Side-chain replacements in a nanobody designed against a HicB-like antitoxin

Target, a HicB-like antitoxin domain-containing protein from Alphaproteobacteria: MSEAPVYRTELSRGPPEEGGYYVVSYPEIPGCFGVGDTQAEAVEDGRRALIAVLDALKAVDRPPPEARGESA

Starting binder, a nanobody (VHH): QVKLEESGGGLVQAGGSLRLSCAASGSLSSIYRIGWFRQAPGKEREFVADINVLYDATYYADSVKGRFTIYRDNYKNTVYLQMNSLKPEDTAVYYCNAKDSRRPRKYWGQGTQVTVSS

A model of the two together, with the target as the first chain:
């Protein structure tokens, strides 16, 4: 199968006293986060982080994490 | 609390190579990604490459893919950017950037100038 799993994406915002940054996280993939000063920046940073992690796992012949609610 | 020092910049002819170093110090236990951005005069700062230290996962901007390689040493305190096949359009100040997973902040170095002459 050549279909990639679809991972859940969670958007959260830091406290205003810490600058009000945005965090995009992938609960199914520990340590994979995007951050930014805007929502768009955080989403793009998260996309870069996700692609890099999946590529790294493939390069060492490790399966990608299971995506919940998806047929993987 | 996190300090980043860039080095390795300089003047090089087109087609040449340079290796940039980013030495990180301070409270590094929650730093999860270290990488590089660059800014040419009159342009916005742009992403170049970074590495996720948990997975050793790398990502490259399309404009540098195949020419630049990011890697870290065994001690995880220094990240390198090997820049090959340099072009005049790579001329910029290169900034090291670190991201902290506990308090997602961006830490920046002061920059190192790379100048590629034709």
């Amino acid at each position: 199968m050549s279909e990639a799993p679809v991972y859940r994406t969670e958007l959260s915002r830091g406290p205003p006293e810490e600058g009000g940054y945005y965090v995009v996280s992938y609960p199914e993939i520990p340590g994979c986060f995007g951050v930014g000063d805007t929502q768009a920046e955080a989403v793009e940073d998260g996309r870069r982080a996700l692609i890099a992690v999946l590529d790294a796992l493939k390069a060492v012949d490790r399966p990608p994490p299971e995506a919940r609610g998806e047929s993987a | 609390q996190v300090k980043l020092e860039e080095s390795g910049g300089g003047l090089v002819q087109a087609g040449g190579s340079l290796r940039l170093s980013c030495a990180a110090s301070g409270s590094l236990s929650s730093i999860y990604r270290i990488g590089w951005f660059r800014q040419a005069p009159g342009k916005e700062r742009e992403f170049v490459a970074d590495i996720n230290v948990l997975y050793d996962a790398t990502y490259y901007a399309d404009s540098v893919k195949g020419r630049f390689t990011i890697y870290r040493d065994n001690y995880k305190n220094t990240v390198y950017l090997q820049m090959n096949s340099l072009k005049p359009e790579d001329t910029a100040v290169y900034y090291c950037n670190a991201k902290d997973s506990r308090r997602p902040r961006k830490y920046w170095g002061q920059g190192t100038q790379v100048t590629v002459s034709s």

The site spans a helical face of the target (D45 to L57), strand residues including V23, F33 and V35, and loop residues including E18, Y21, P30 and G31. Initially, the binder's CDR1 lies against target F33, CDR2 covers the helix and the P30 loop, and CDR3 reaches target Y21, V35 and nearby acidic residues. Numbering is sequential along each chain, not by an antibody scheme.

All structures and binding changes here are computed from modelled interfaces; none is measured. Replacements are always in the binder, and each mutant is compared with the parent, the best design up to that point.

Y32H with L54V is evaluated first and is predicted neither to help nor to hurt binding. In CDR1, H32 still rests on target F33 but lacks the tyrosine's hydrogen bond to its backbone. In CDR2, L54 only grazes target P30 and G31, and V54 makes no steady contact. The hydrogen bond appears dispensable, and the parent is kept.

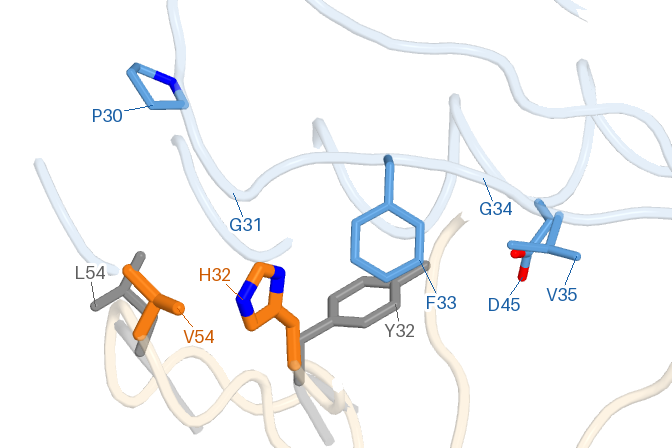
Y32H and L54V near target P30, G31 and F33, with old side chains in gray, new ones in orange and target residues in blue. Each close-up shows one of several predicted models, with close polar atoms joined by dashes; some don't hold up in repeat predictions, and the text doesn't count them.

Following K106L in CDR3, predicted binding is essentially unaltered. The lysine's salt bridge with target E41 gives way to leucine packing on target V35, which binder P104 no longer contacts. These exchanges may roughly cancel, and the replacement is not retained.

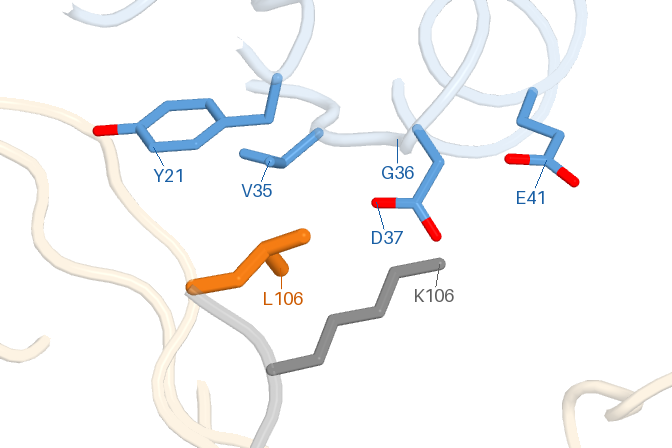
K106L with target V35, D37 and E41.

Y55F with Y59H, both in CDR2, has a neutral influence on predicted binding. Y55 hydrogen-bonds to the backbone of target P30 and packs on P30 and V53, whereas F55, lacking the hydroxyl, lies among target I29, V53 and L57. H59 keeps the tyrosine's contact with target R48 but loses I51 and A52. Hydrophobic packing at 55 may offset the losses, and the parent stays.

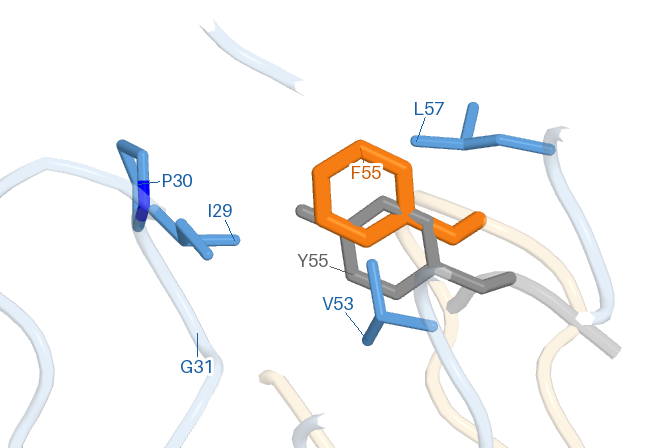
Y55F with target I29, P30, V53 and L57.

Relative to the parent, Y55H is predicted to bind worse and is dropped. The mutant cannot be placed on the target with confidence, so its contacts are unknown. A smaller, more polar ring plausibly suits the nonpolar surface around target P30 and V53 less well than tyrosine or phenylalanine.

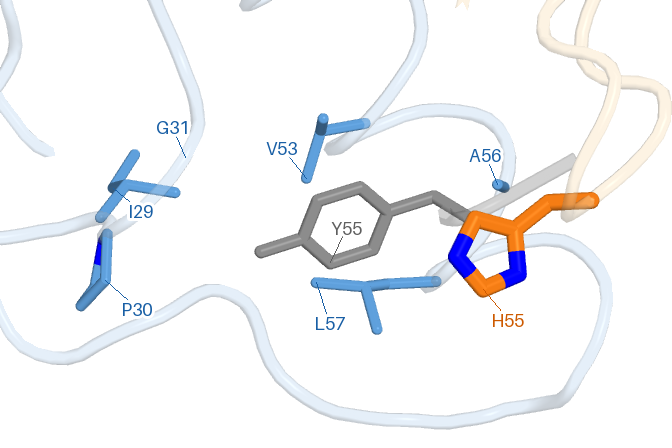
Y55H with target I29, P30, V53 and L57.

Carrying A57D in CDR2, the modelled complex appears as stable as the parent's. Aspartate lies against target A52 and V53, as alanine does. Elsewhere, binder R33 loses its salt bridge with target D45, while binder R33 and K99 gain packing on target F33. The position seems to tolerate a charge without profiting from it, and A57 is kept.

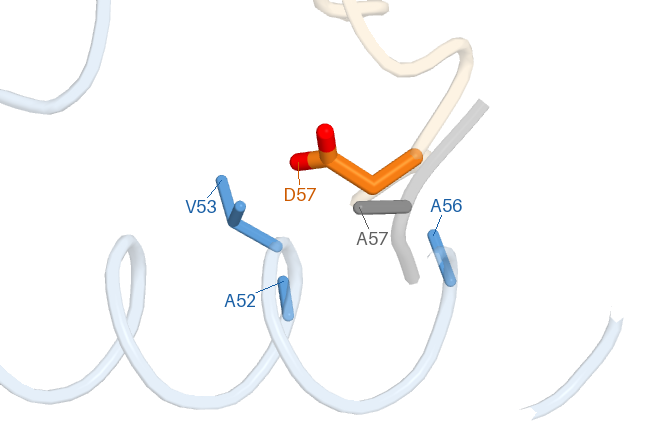
A57D with target A52, V53 and A56.

D56N with Y59D, evaluated together in CDR2, neither helps nor hurts predicted binding. Binder residue 56 loses a marginal contact with target A56. D59 trades the tyrosine's packing on target R48, I51 and A52 for a salt bridge with R48, and binder Y55 gains target I29 and L57. The gains may balance the lost ring, and neither replacement is retained.

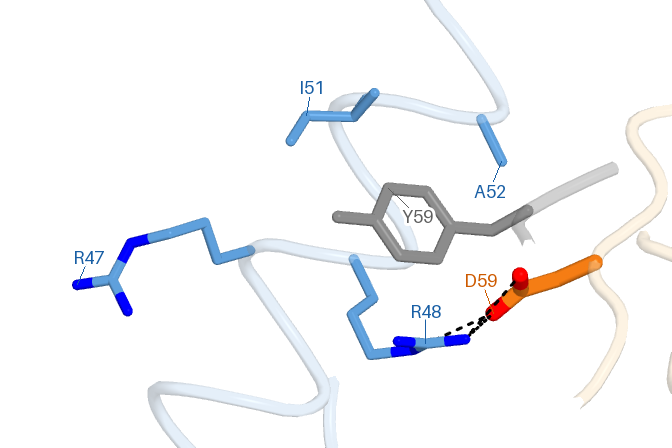
Y59D with target R48, I51 and A52.

Following K99R in CDR3, computed binding is about the same. Arginine preserves the salt bridge with target D45 and packs on target F33 instead of V35, but also brings its charge close to target R48. That repulsion may cancel any benefit, and K99 stays.

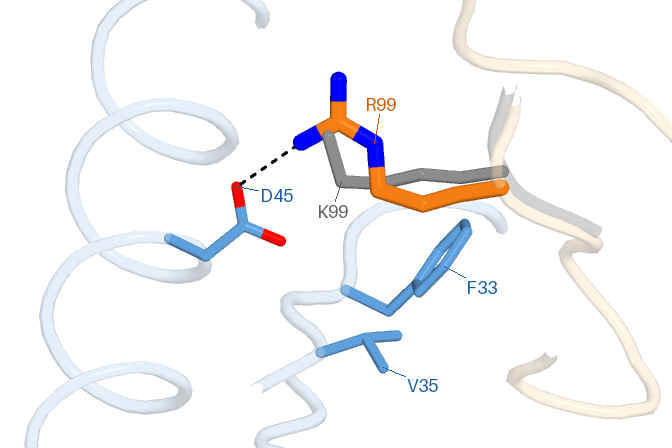
K99R with target F33, V35 and D45.

P104M in CDR3 has a neutral predicted influence on binding. Proline sits on target Y21, V23 and V35; the longer methionine keeps V23 and reaches target S12 and G14 instead. Binder R103 also loses its salt bridge with target E18. Contacts seem to be relocated rather than improved, and the parent is unchanged.

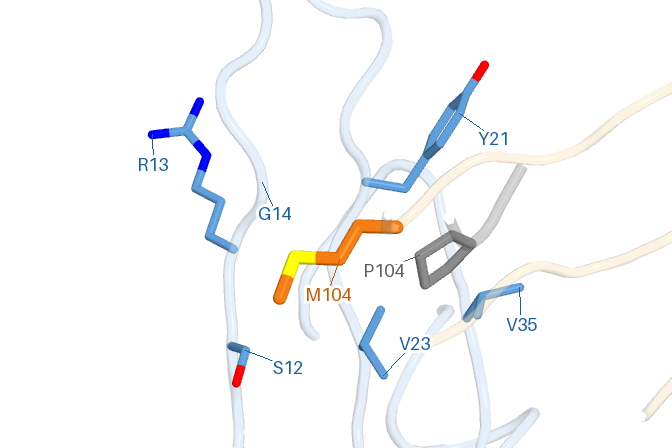
P104M with target S12, G14, Y21, V23 and V35.

Relative to the parent, Y32S is predicted to bind better. Serine gives up the tyrosine's packing and backbone hydrogen bond at target F33, which it only brushes, while binder K99 and P104 now pack on F33. Removing the ring may let CDR3 settle more closely, although K99 makes the same contact in some neutral mutants. This mutant becomes the parent.

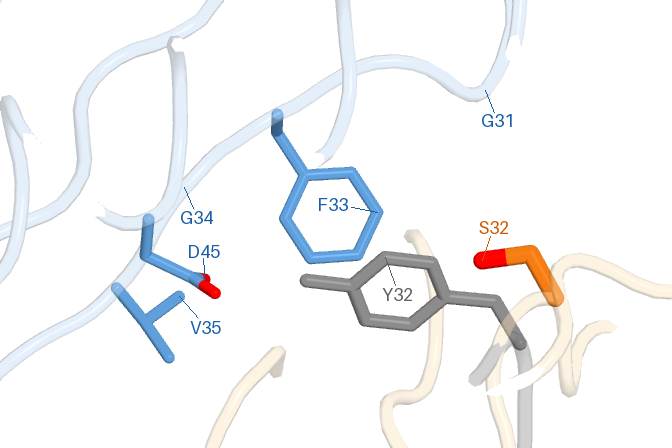
Y32S with target G31, F33 and V35.

Carrying D100E and R105Y in CDR3, the modelled complex appears less stable than the parent's. D100 just reaches target F33 and R105 packs on target Y21, but neither new residue makes a steady contact. Binder K99 and P104 also leave F33, and P104 leaves target V23. Looser CDR3 packing may explain the decline, which cannot be assigned to either replacement, and both are dropped.

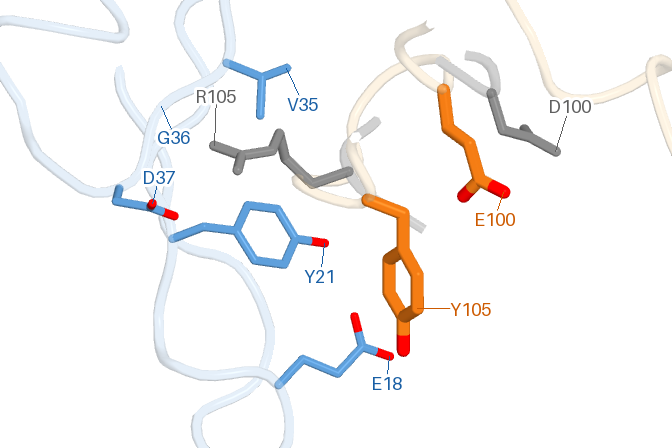
D100E and R105Y with target E18, Y21, V35 and D37.

S32R with R33S is evaluated next and greatly helps predicted binding. The pair moves the arginine one place along CDR1. R32 packs on target G31 and F33, where serine makes little contact, while S33 gives up the old arginine's salt bridge with target D45 and hydrogen bond to the F33 backbone. Binder Y59 now packs on and hydrogen-bonds to D45, binder Y55 gains target I29, and binder D50 no longer sits close to the like charge of D45. The pair may allow a better fit against the helix, but the share of each replacement is unresolved. Both are carried forward in the new parent.

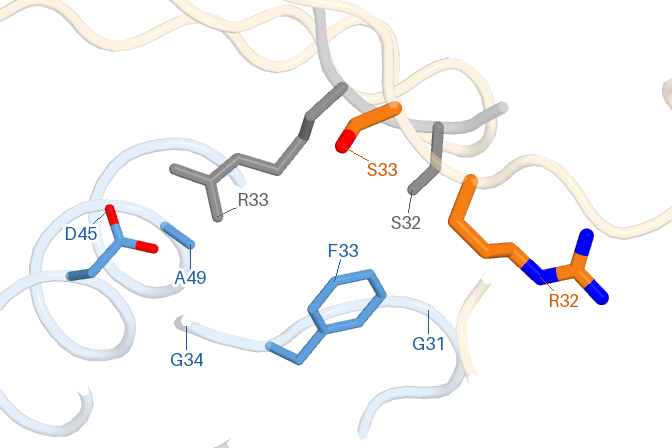
S32R and R33S with target G31, F33, D45 and A49.

Following P104F and K106R, predicted binding is little changed. F104 keeps target V23 and F33 but loses the proline's contacts with Y21 and V35. K106 only skims target E18 in this parent, whereas R106 packs on V35 and forms salt bridges with target D37 and E41. Binder Y59, however, loses target D45. The gains and losses may cancel, and the parent stays.

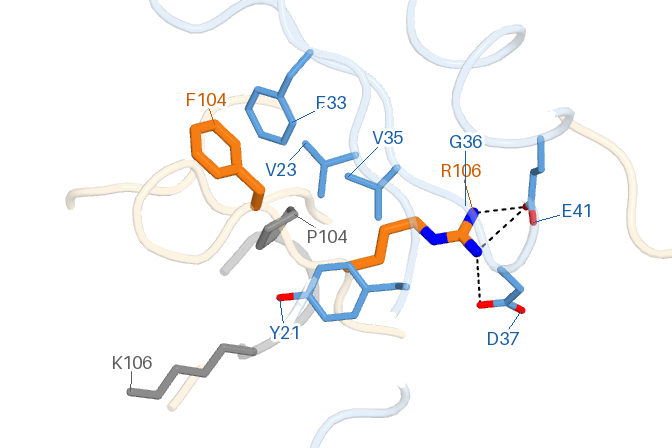
P104F and K106R with target V23, F33, V35, D37 and E41.

R105E with K106Y in CDR3 strongly disfavors predicted binding. R105 now packs on target Y21 and V35 and forms a salt bridge with target D37; E105 has no steady contact. Y106 takes over much of that surface and hydrogen-bonds to D37, but the binder shifts, losing R32 packing on target G31 and F33 and the hydrogen bond from its N52 to the G31 backbone. Charge reversal near D37 is a plausible cause, though it is not tested alone. The pair is dropped.

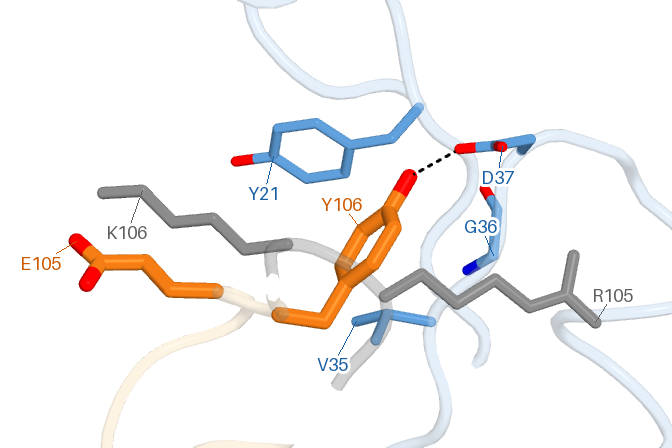
R105E and K106Y with target Y21, V35, G36 and D37, with the old binder laid onto the new pose.

Relative to the parent, R103K in CDR3 is predicted to bind much worse and is dropped. Arginine packs on target P15 and forms a salt bridge with target E18, while lysine hardly reaches either. Charge alone evidently does not suffice, and the longer reach and flat guanidinium of arginine may matter. The salt bridge is unlikely to be the whole explanation, since the P104M mutant loses it without penalty.

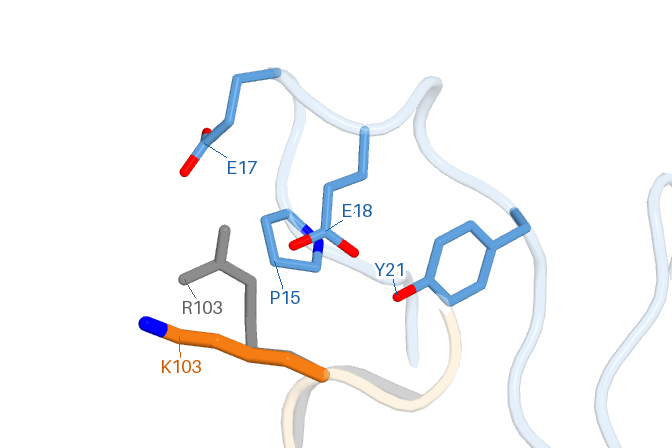
R103K with target P15, E18 and Y21.

Carrying R32I, the modelled complex appears less stable than the parent's. Isoleucine packs on the same target residues, G31 and F33, so local contacts do not explain the loss. Further away, binder Y55 loses target I29, binder Y59 loses target D45, and binder D50 again approaches D45. Arginine may support a better overall fit, although the same changes accompany the neutral P104F and K106R pair. R32 is kept.

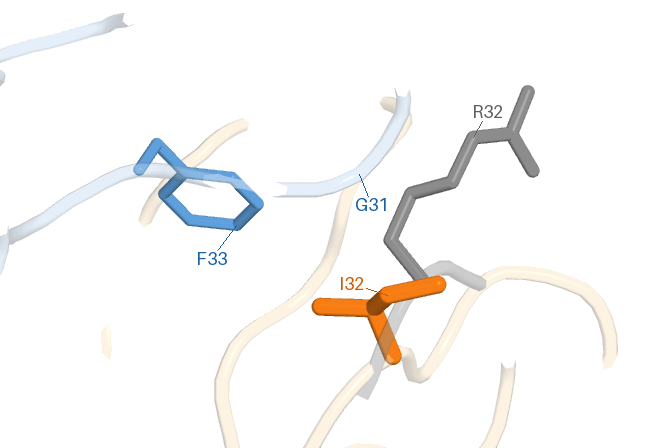
R32I with target G31 and F33.

R32G with N52Y, evaluated as a pair, hurts predicted binding. Glycine has no side chain to pack on target G31 and F33. In CDR2, Y52 abandons the asparagine's hydrogen bond to the G31 backbone for one to the backbone of target A49, and packs on target A49 and A52. The new helix contacts apparently fail to compensate for those lost around G31, and neither replacement is retained.

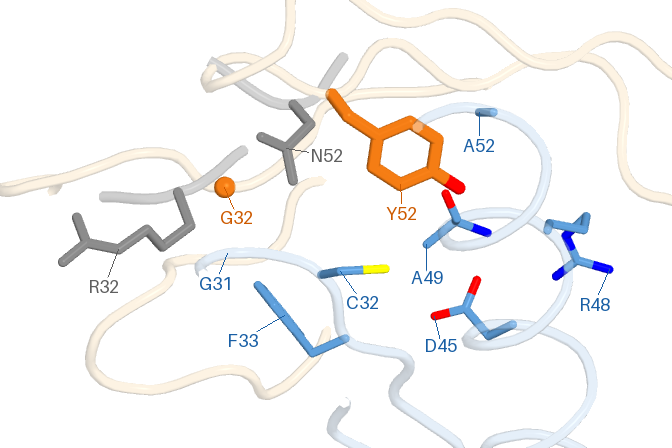
R32G and N52Y with target G31, F33, A49 and A52.

Following Y59D alone, predicted binding is reduced. Aspartate again forms a salt bridge with target R48, but forfeits the tyrosine's hydrogen bond to target D45 and packing on D45, R48, A49 and A52. The same replacement is neutral alongside D56N in the starting design, where Y59 does not engage D45, suggesting that the tyrosine now has more to lose. Y59 stays.

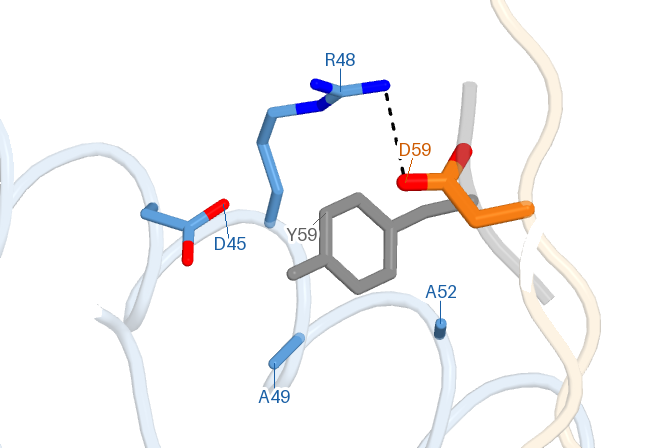
Y59D with target D45, R48, A49 and A52.

L54D in CDR2 strongly disfavors predicted binding and is dropped. Leucine only grazes target P30 and G31, and aspartate only G31, but neighbouring binder Y55 loses its packing on target I29 and P30. Since valine is tolerated here alongside Y32H, the cost may come from placing a carboxylate beside a nonpolar loop and unsettling Y55.

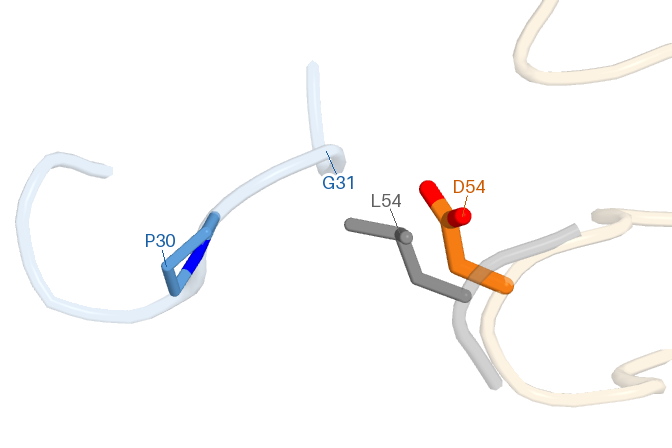
L54D with target P30 and G31.

The best design overall differs from the start by Y32R and R33S. It is predicted to bind far better, with moderate confidence in the modelled interface.

Final binder: QVKLEESGGGLVQAGGSLRLSCAASGSLSSIRSIGWFRQAPGKEREFVADINVLYDATYYADSVKGRFTIYRDNYKNTVYLQMNSLKPEDTAVYYCNAKDSRRPRKYWGQGTQVTVSS

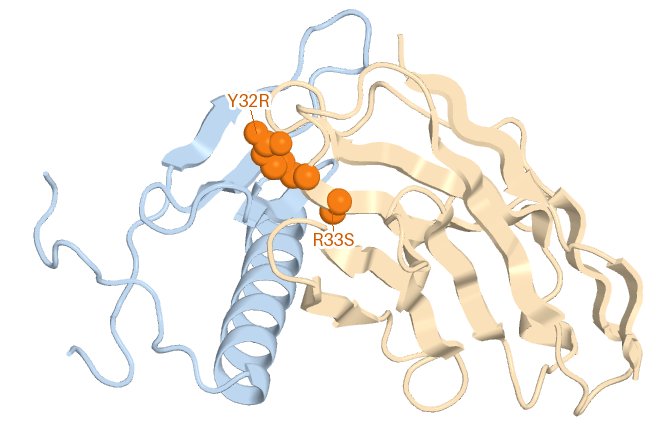
The final complex, with the target in pale blue, the binder in pale orange and side chains that differ from the start as orange spheres.

Against this target, the predictions favor an arginine at binder position 32, lying on target G31 and F33, paired with serine at 33. In CDR2, they favor a nonpolar residue at 54, a large hydrophobic ring at 55 for target I29, P30 and V53, and tyrosine at 59 against the helix at D45. N52 supplies a hydrogen bond to the target G31 backbone, though it is not tested alone. In CDR3, they favor arginine at 103 for target P15 and E18 and, less certainly, at 105 for target Y21 and D37, with proline or another hydrophobic residue between them. Positions 57, 99 and 106 accept some variation without gain. The predictions argue against isoleucine at 32, aspartate at 54, histidine at 55, lysine at 103, and trading the well-packed Y59 for a salt bridge.